Engineer: The target is a bacterial stress-response A/B barrel domain-containing protein: MVRHVVMWRLKEDAGGKGRKEYAAMLAGELEGLGGLIPGILSIQAGVDHGCPGEGFDLVLVSDFPDWDALEAYQLHPEHERVRALVAGAAASRAVVDYQIS

The starting nanobody, numbered sequentially along the chain, is: QVQLQESGGGLVQAGGSLRLSCAAAGRTDNIYSMGWFRQAPGKEREFVGTMIWSDGSIYYADSVKGRFIISRDNAKNTVYLQMNSLKPEDTAVYYCAAFVYDRRSGRPTDYWGQGTQVTVSS

This is the structural model for those sequences.
């Protein structure tokens, strides 16, 4: 089993909404991929609870059966749509992919 | 390592048409997809459509389906957006995006153009 963890720090004025509200909208888009892309074992996105500017704003935690499933997810057209929305809003991104079983 | 350049934006009256172009340069051999996004003032960046480069499969947002047509020129690494039946709501900066997947690293990378303005007057 493979775990895919991504964190983003959002731009200060991302979209026309406050940073936390925009992060919540993006979290909804990310979690929505669970219903659009086959082969995801679990997917959860979260908005940081802490004060803005002290850490990352948005996190994705997702599980896949193997590395091939993670690759297929990343190459899916629905993933491309959401990835680009998040990338356009992000000031920085950090990623860790690892095997958990 | 991939540079994208949009062109073809401008001012057009409602009901008119425009064709946008996006040329990719640099290390283009690993491009997985190329597509279009747009952002109106004070709004989130919105998906318009994308083409999977290997097989030509195309996906559109519902708001543009039937009016916008994505096409390509493989020889020039260029994707096009034909925008027909334009509405004032289509006014936005249009961005080209390319998704590059490098199997060696297992890490995807996205590249963005600088954007081209499309303004649709009523």
């Amino acid at each position: 089993m493979v775990r895919h963890v991504v964190m983003w720090r959002l731009k200060e004025d991302a979209g026309g909404k406050g940073r936390k509200e925009y992060a919540a909208m993006l979290a909804g888009e990310l979690e929505g991929l669970g219903g659009l892309i086959p082969g995801i074992l679990s997917i959860q996105a979260g908005v940081d609870h802490g004060c803005p500017g002290e850490g990352f704003d948005l996190v994705l935690v997702s599980d896949f059966p193997d590395w091939d499933a993670l690759e297929a997810y990343q190459l899916h057209p629905e993933h491309e749509r959401v990835r680009a929305l998040v990338a356009g809003a992000a000031a920085s991104r950090a990623v860790v992919d690892y095997q958990i079983s | 390592q991939v540079q994208l350049q949009e062109s073809g934006g401008g001012l057009v009256q409602a009901g008119g048409s425009l064709r946008l172009s996006c040329a990719a340069a640099g290390r283009t051999d690993n491009i997985y997809s190329m597509g279009w996004f747009r952002q109106a003032p004070g709004k989130e960046r919105e998906f318009v459509g994308t083409m999977i480069w290997s097989d030509g499969s195309i996906y559109y947002a519902d708001s543009v389906k039937g009016r916008f047509i994505i096409s390509r020129d493989n020889a020039k690494n260029t994707v096009y957006l034909q925008m027909n039946s334009l509405k004032p709501e289509d006014t936005a900066v249009y961005y080209c995006a390319a998704f590059v997947y490098d199997r060696r690293s297992g890490r995807p990378t996205d590249y963005w153009g600088q954007g081209t303005q499309v303004t649709v007057s009523s």

Analyst: All structures and binding effects here are predicted by computation, not measured in a laboratory.

Engineer: What does R107S do in the binder's CDR3?

Analyst: It is predicted to be neutral. Arginine forms a salt bridge with the target's D97 and rests against V95, while serine makes no lasting contact. The binder's P108 picks up the target's R83. The bridge seems dispensable, and the starting design remains the baseline.

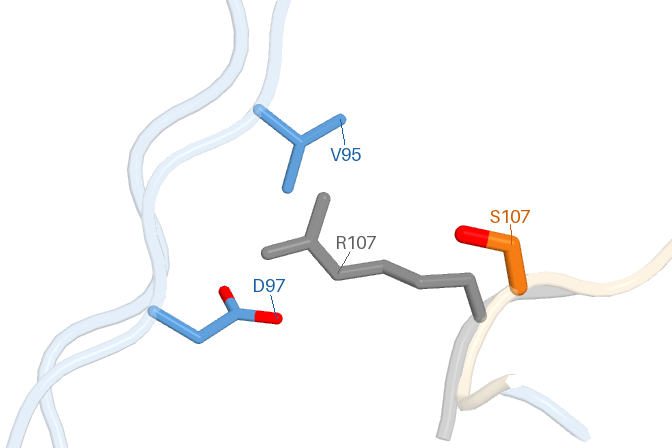
R107S near the target's V95 and D97, with the old side chain gray, the new one orange and target residues blue. These views use one predicted model apiece and draw its polar contacts as dashes; the description keeps to bonds found in a majority of the models.

Engineer: And Y32F/Y59F, in CDR1 and CDR2?

Analyst: The mutant ranks about level with the baseline and is not kept. Position 32 loses its hydrogen bond to the backbone of the target's L75, but the ring lies against L75 and E80. F59 keeps the target's P77 and adds R81. Neither hydroxyl appears essential.

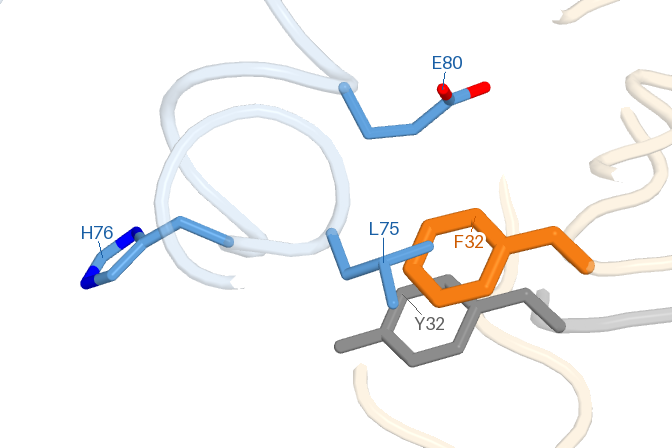
Y32F beside the target's L75, H76 and E80.

Engineer: How does F99Q in CDR3 fare?

Analyst: It is computed to be neutral, so the baseline stands. Packing against the target's E80 and R83 gives way to a hydrogen bond with R83. The binder shifts, losing Y32's hydrogen bond, while its Y101 and R103 gain polar contacts with the target's E71 and D68, respectively. These trades may cancel out.

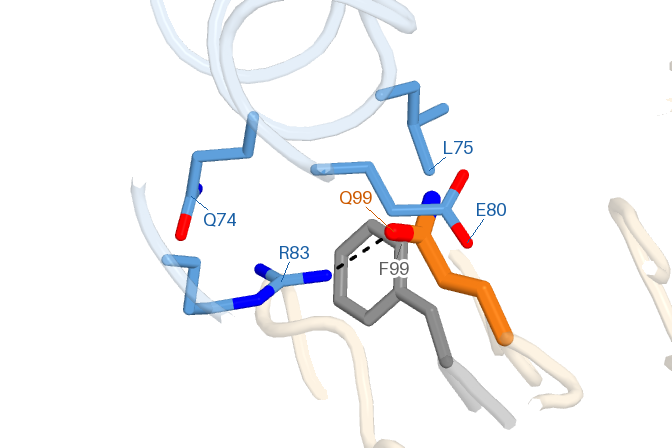
F99Q with the target's Q74, L75, E80 and R83.

Engineer: What about R103N/D110T, both in CDR3?

Analyst: That mutant ranks lower and is dropped. In the baseline, R103 pairs with the target's E71, and D110 with its R83. Uncharged replacements cannot form those salt bridges, which may explain the decline, but the mutant has no reliable pose and neither change can be singled out.

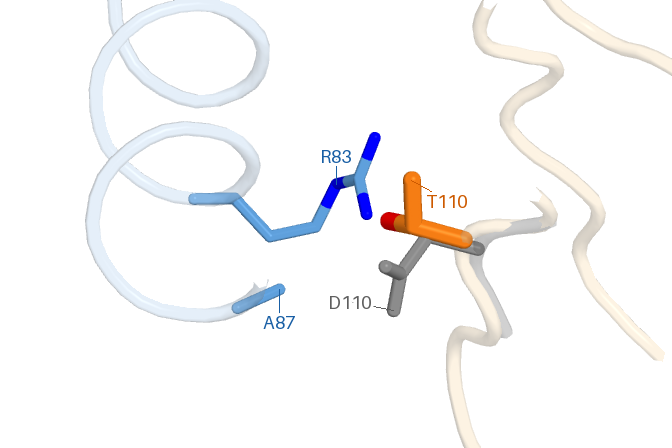
D110T overlaid on the earlier design's pose, near the target's R83 and A87.

Engineer: Suppose we take I52Y in CDR2 together with D110R?

Analyst: The pair is predicted to be deleterious and is left behind. I52 has no consistent target contact to lose, whereas D110R puts a positive charge where an acid pairs with the target's R83. Repulsion is plausible, as is crowding by tyrosine, but the placement is too uncertain to tell.

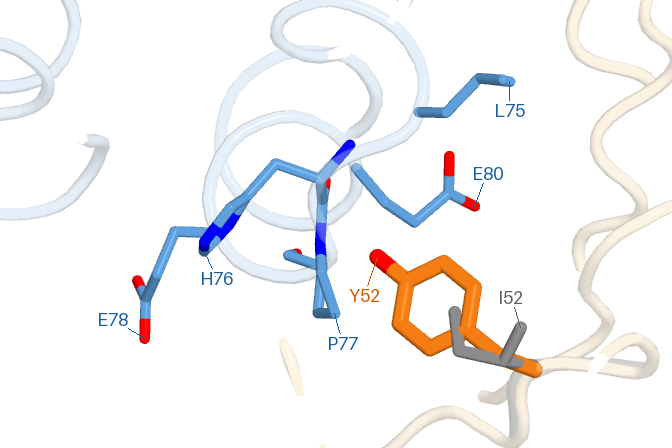
I52Y overlaid on the earlier design's pose, with the target's L75, H76, P77, E78 and E80.

Engineer: What happens with Y32R in CDR1?

Analyst: It is expected to be a much stronger binder and becomes the baseline. Arginine gives up the hydrogen bond to the target's L75 backbone and packs against L75 and E80. The binder's T50 and F99 now reach the target's A84, and its D55 reaches P77. Phenylalanine at 32 has the same partners without this gain, so a better overall fit may be responsible.

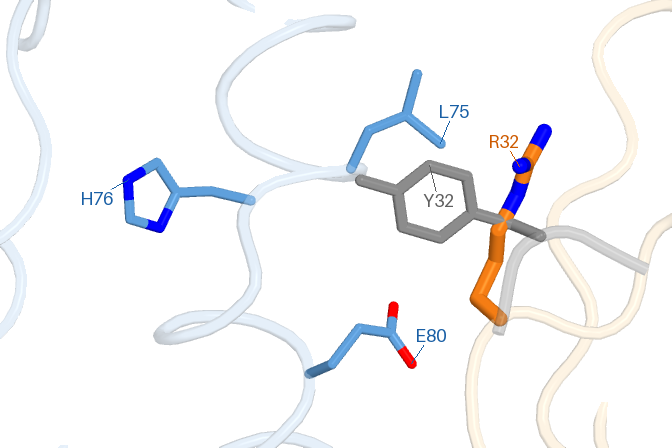
Y32R next to the target's L75, H76 and E80.

Engineer: And its neighbor, with S33E?

Analyst: That is computed to be strongly unfavorable, so serine stays. S33 donates a hydrogen bond to the target's E80. Glutamate merely presses against E80, bringing extra bulk and a like charge. A new salt bridge from the binder's R32 to E80 apparently cannot compensate.

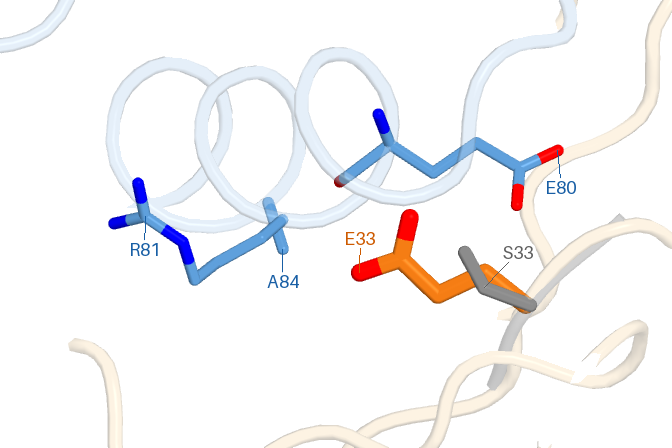
S33E with the target's E80, R81 and A84.

Engineer: How does G106R/P108L in CDR3 compare?

Analyst: It ranks higher, and both changes carry forward. Glycine only grazes the target's Q74, whereas arginine lies against W67 and hydrogen-bonds to its backbone. Position 108 trades the target's R93 for Q74 and R83, and the binder's Y101 gains a hydrogen bond to E71. The longer side chains probably improve coverage, though their contributions cannot be separated.

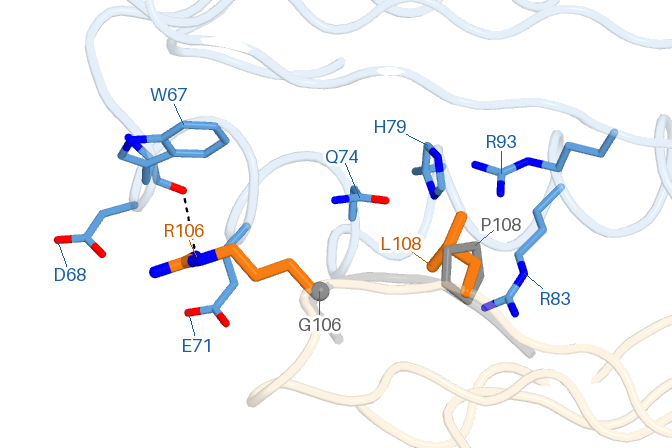
G106R and P108L among the target's W67, D68, E71, Q74, H79, R83 and R93.

Engineer: What of W53F/T109S, in CDR2 and CDR3?

Analyst: Together they are predicted to be beneficial, giving a new baseline. Neither aromatic residue at 53 holds a contact with the target, and position 109 keeps its backbone hydrogen bond to the target's R83. The contacts do not explain this gain.

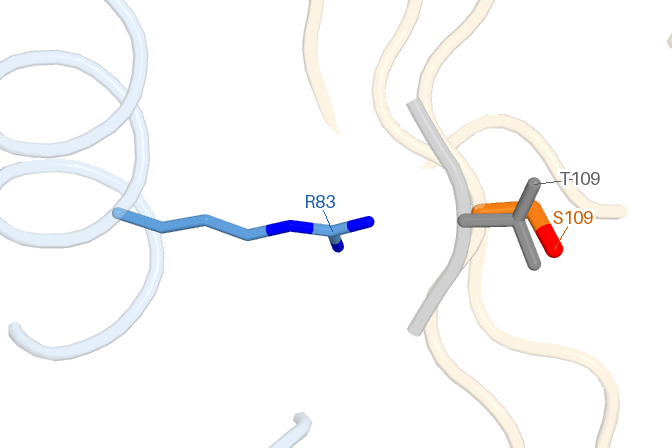
T109S beside the target's R83.

Engineer: And Y101V/S109Q, within CDR3?

Analyst: This mutant ranks far lower and is discarded. Y101 hydrogen-bonds to the target's E71 and packs against E71, Q74 and L75, while valine retains only the E71 packing. Q109 loses the backbone bond to the target's R83. The binder also shifts, with its framework F37 and F47 leaving the target's G88 and A84. New contacts elsewhere do not seem to offset these losses, and either change could be responsible.

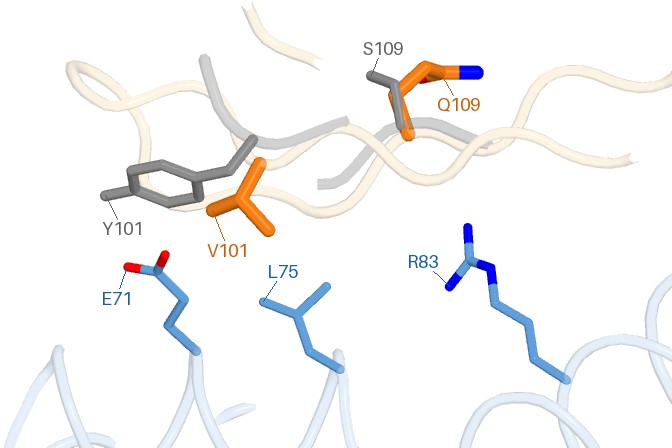
Y101V and S109Q near the target's E71, L75 and R83, with the old binder overlaid on the new pose.

Engineer: What does R32P do to CDR1?

Analyst: It is predicted to be neutral, and arginine is retained. Proline packs against the same target residues, L75 and E80, with no charge. That suggests the earlier gain owes more to replacing the bulky aromatic ring than to adding a positive charge.

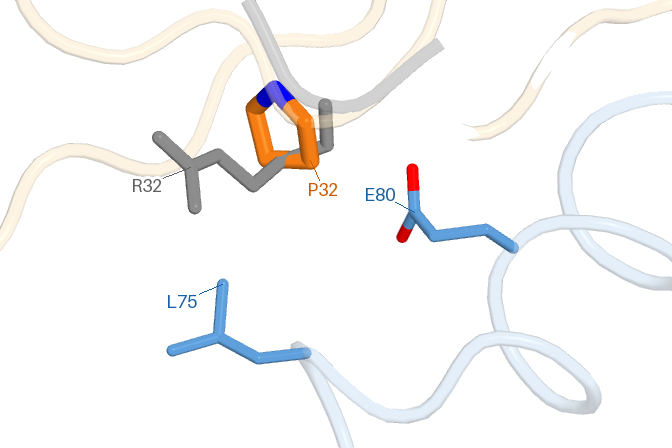
R32P against the target's L75 and E80.

Engineer: How about F99D in CDR3?

Analyst: A weaker binder is expected, so phenylalanine stays. Its ring covers the target's R83, A84 and A87. Aspartate forms a salt bridge with R83 but leaves both alanines and sits near the like-charged E80. The binder's V100 and S109 lose their backbone bonds to R83, and R103 loses its bridge to E71. Since glutamine is tolerated in the starting design, the charge may matter more than the missing ring.

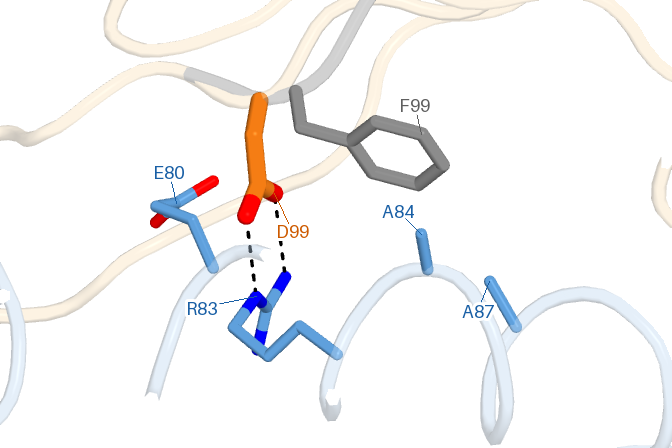
F99D with the target's E80, R83, A84 and A87.

Engineer: And S33K in CDR1?

Analyst: It is computed to be highly unfavorable and is not adopted. Lysine might seem a good partner for the target's E80, which serine hydrogen-bonds to, but no dependable pose emerges. With both charges faring badly, this position probably lacks room for a long side chain.

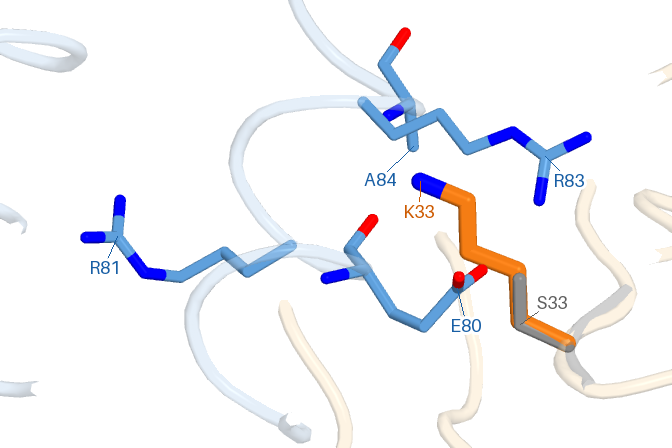
S33K overlaid on the earlier design's pose, near the target's E80, R81, R83 and A84.

Engineer: What does Y59S do in CDR2?

Analyst: It ranks about the same, leaving the baseline unchanged. Serine still touches the target's R81, and the binder's I52 now does too. The aromatic ring appears unnecessary here.

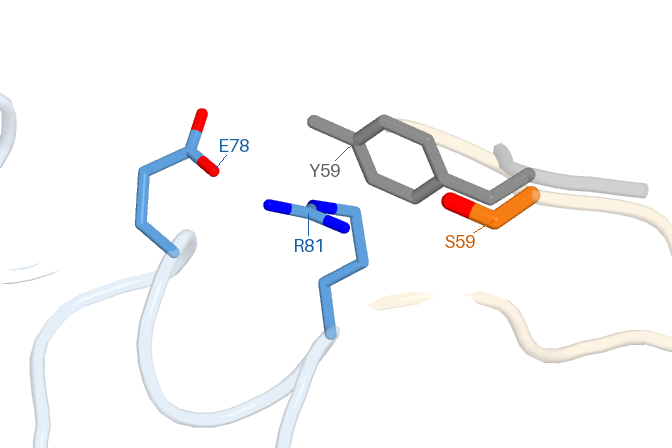
Y59S near the target's E78 and R81.

Engineer: What about Y101M/D110Y in CDR3?

Analyst: The combination is predicted to be severely deleterious and is set aside. Methionine lacks the ring and hydroxyl that Y101 presents to the target's E71, Q74 and L75, and tyrosine cannot reproduce D110's salt bridge with the target's R83. Either loss could matter, but the mutant cannot be placed with confidence.

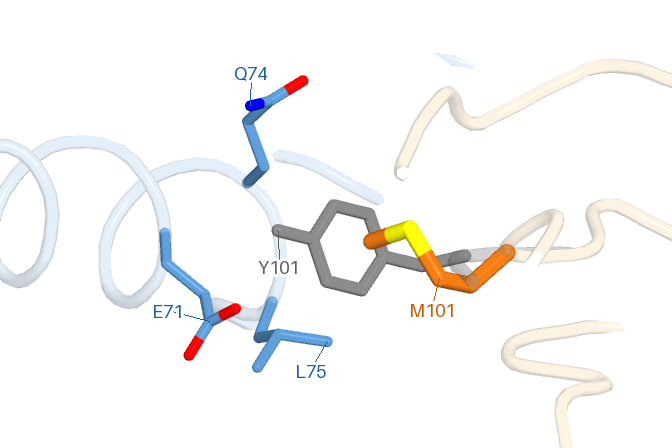
Y101M overlaid on the earlier design's pose, with the target's E71, Q74 and L75.

Engineer: And L108I/D110S, in the same loop?

Analyst: This is expected to be a far weaker binder, so the baseline holds. I108 keeps the packing against the target's R83 and adds a backbone hydrogen bond, but S110 scarcely reaches R83 and the salt bridge disappears. The binder's V100 and S33 also lose their hydrogen bonds to the target's R83 and E80. Losing the aspartate is the likelier cause, though it is not isolated.

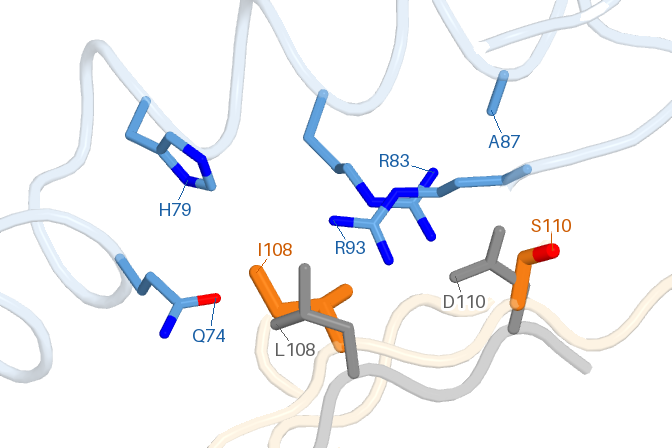
L108I and D110S among the target's Q74, H79, R83, A87 and R93.

Engineer: How does D55Q in CDR2 fare?

Analyst: It is computed to be neutral and is not kept. Both side chains rest against the target's P77, a contact that seems to need no charge.

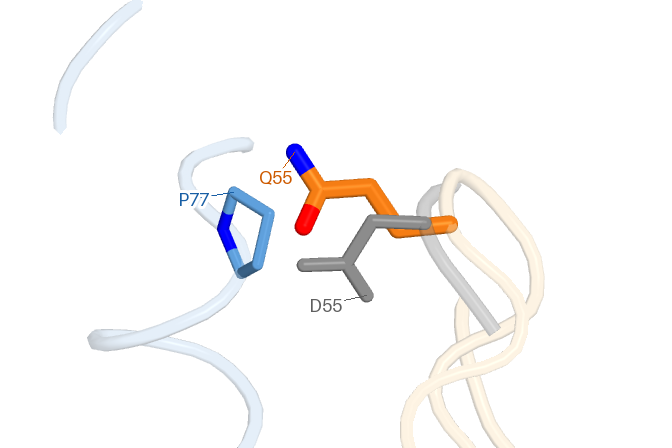
D55Q beside the target's P77.

Engineer: Which design comes out best overall?

Analyst: Y32R/W53F/G106R/P108L/T109S, which ranks far higher than the start and has a confidently predicted interface. Its sequence is: QVQLQESGGGLVQAGGSLRLSCAAAGRTDNIRSMGWFRQAPGKEREFVGTMIFSDGSIYYADSVKGRFIISRDNAKNTVYLQMNSLKPEDTAVYYCAAFVYDRRSRRLSDYWGQGTQVTVSS

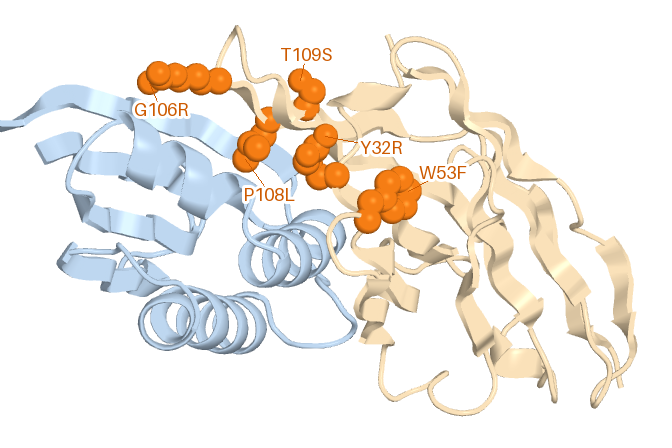
The final complex, with the target pale blue, the binder pale orange and side chains that differ from the start as orange spheres.

Engineer: So what does this target want from a binder?

Analyst: The predictions favor covering the target's helical surface from W67 to G88. Its R83 is central, meeting the binder's D110 in a salt bridge, the backbones of V100 and S109 in hydrogen bonds, and F99 and L108 through packing. The target's E71 pairs with the binder's Y101 and R103. An acid at 110 and tyrosine at 101 look worth preserving, as every mutant replacing either ranks lower, although each also carries a second change.

Near the target's E80, the predictions favor a small hydrogen-bond donor, serine, at binder position 33, and arginine or proline over an aromatic ring at 32. The R106/L108 pair is favored, as is F53/S109 for less clear reasons. The binder's F37, F47 and F99 supply nonpolar cover around the target's A84, while its positions 55, 59 and 107 appear tolerant.

The changes to avoid are long, charged side chains at binder position 33 and an acid at 99, both close to the target's E80, along with combinations that strip away the contacts to its R83 and E71.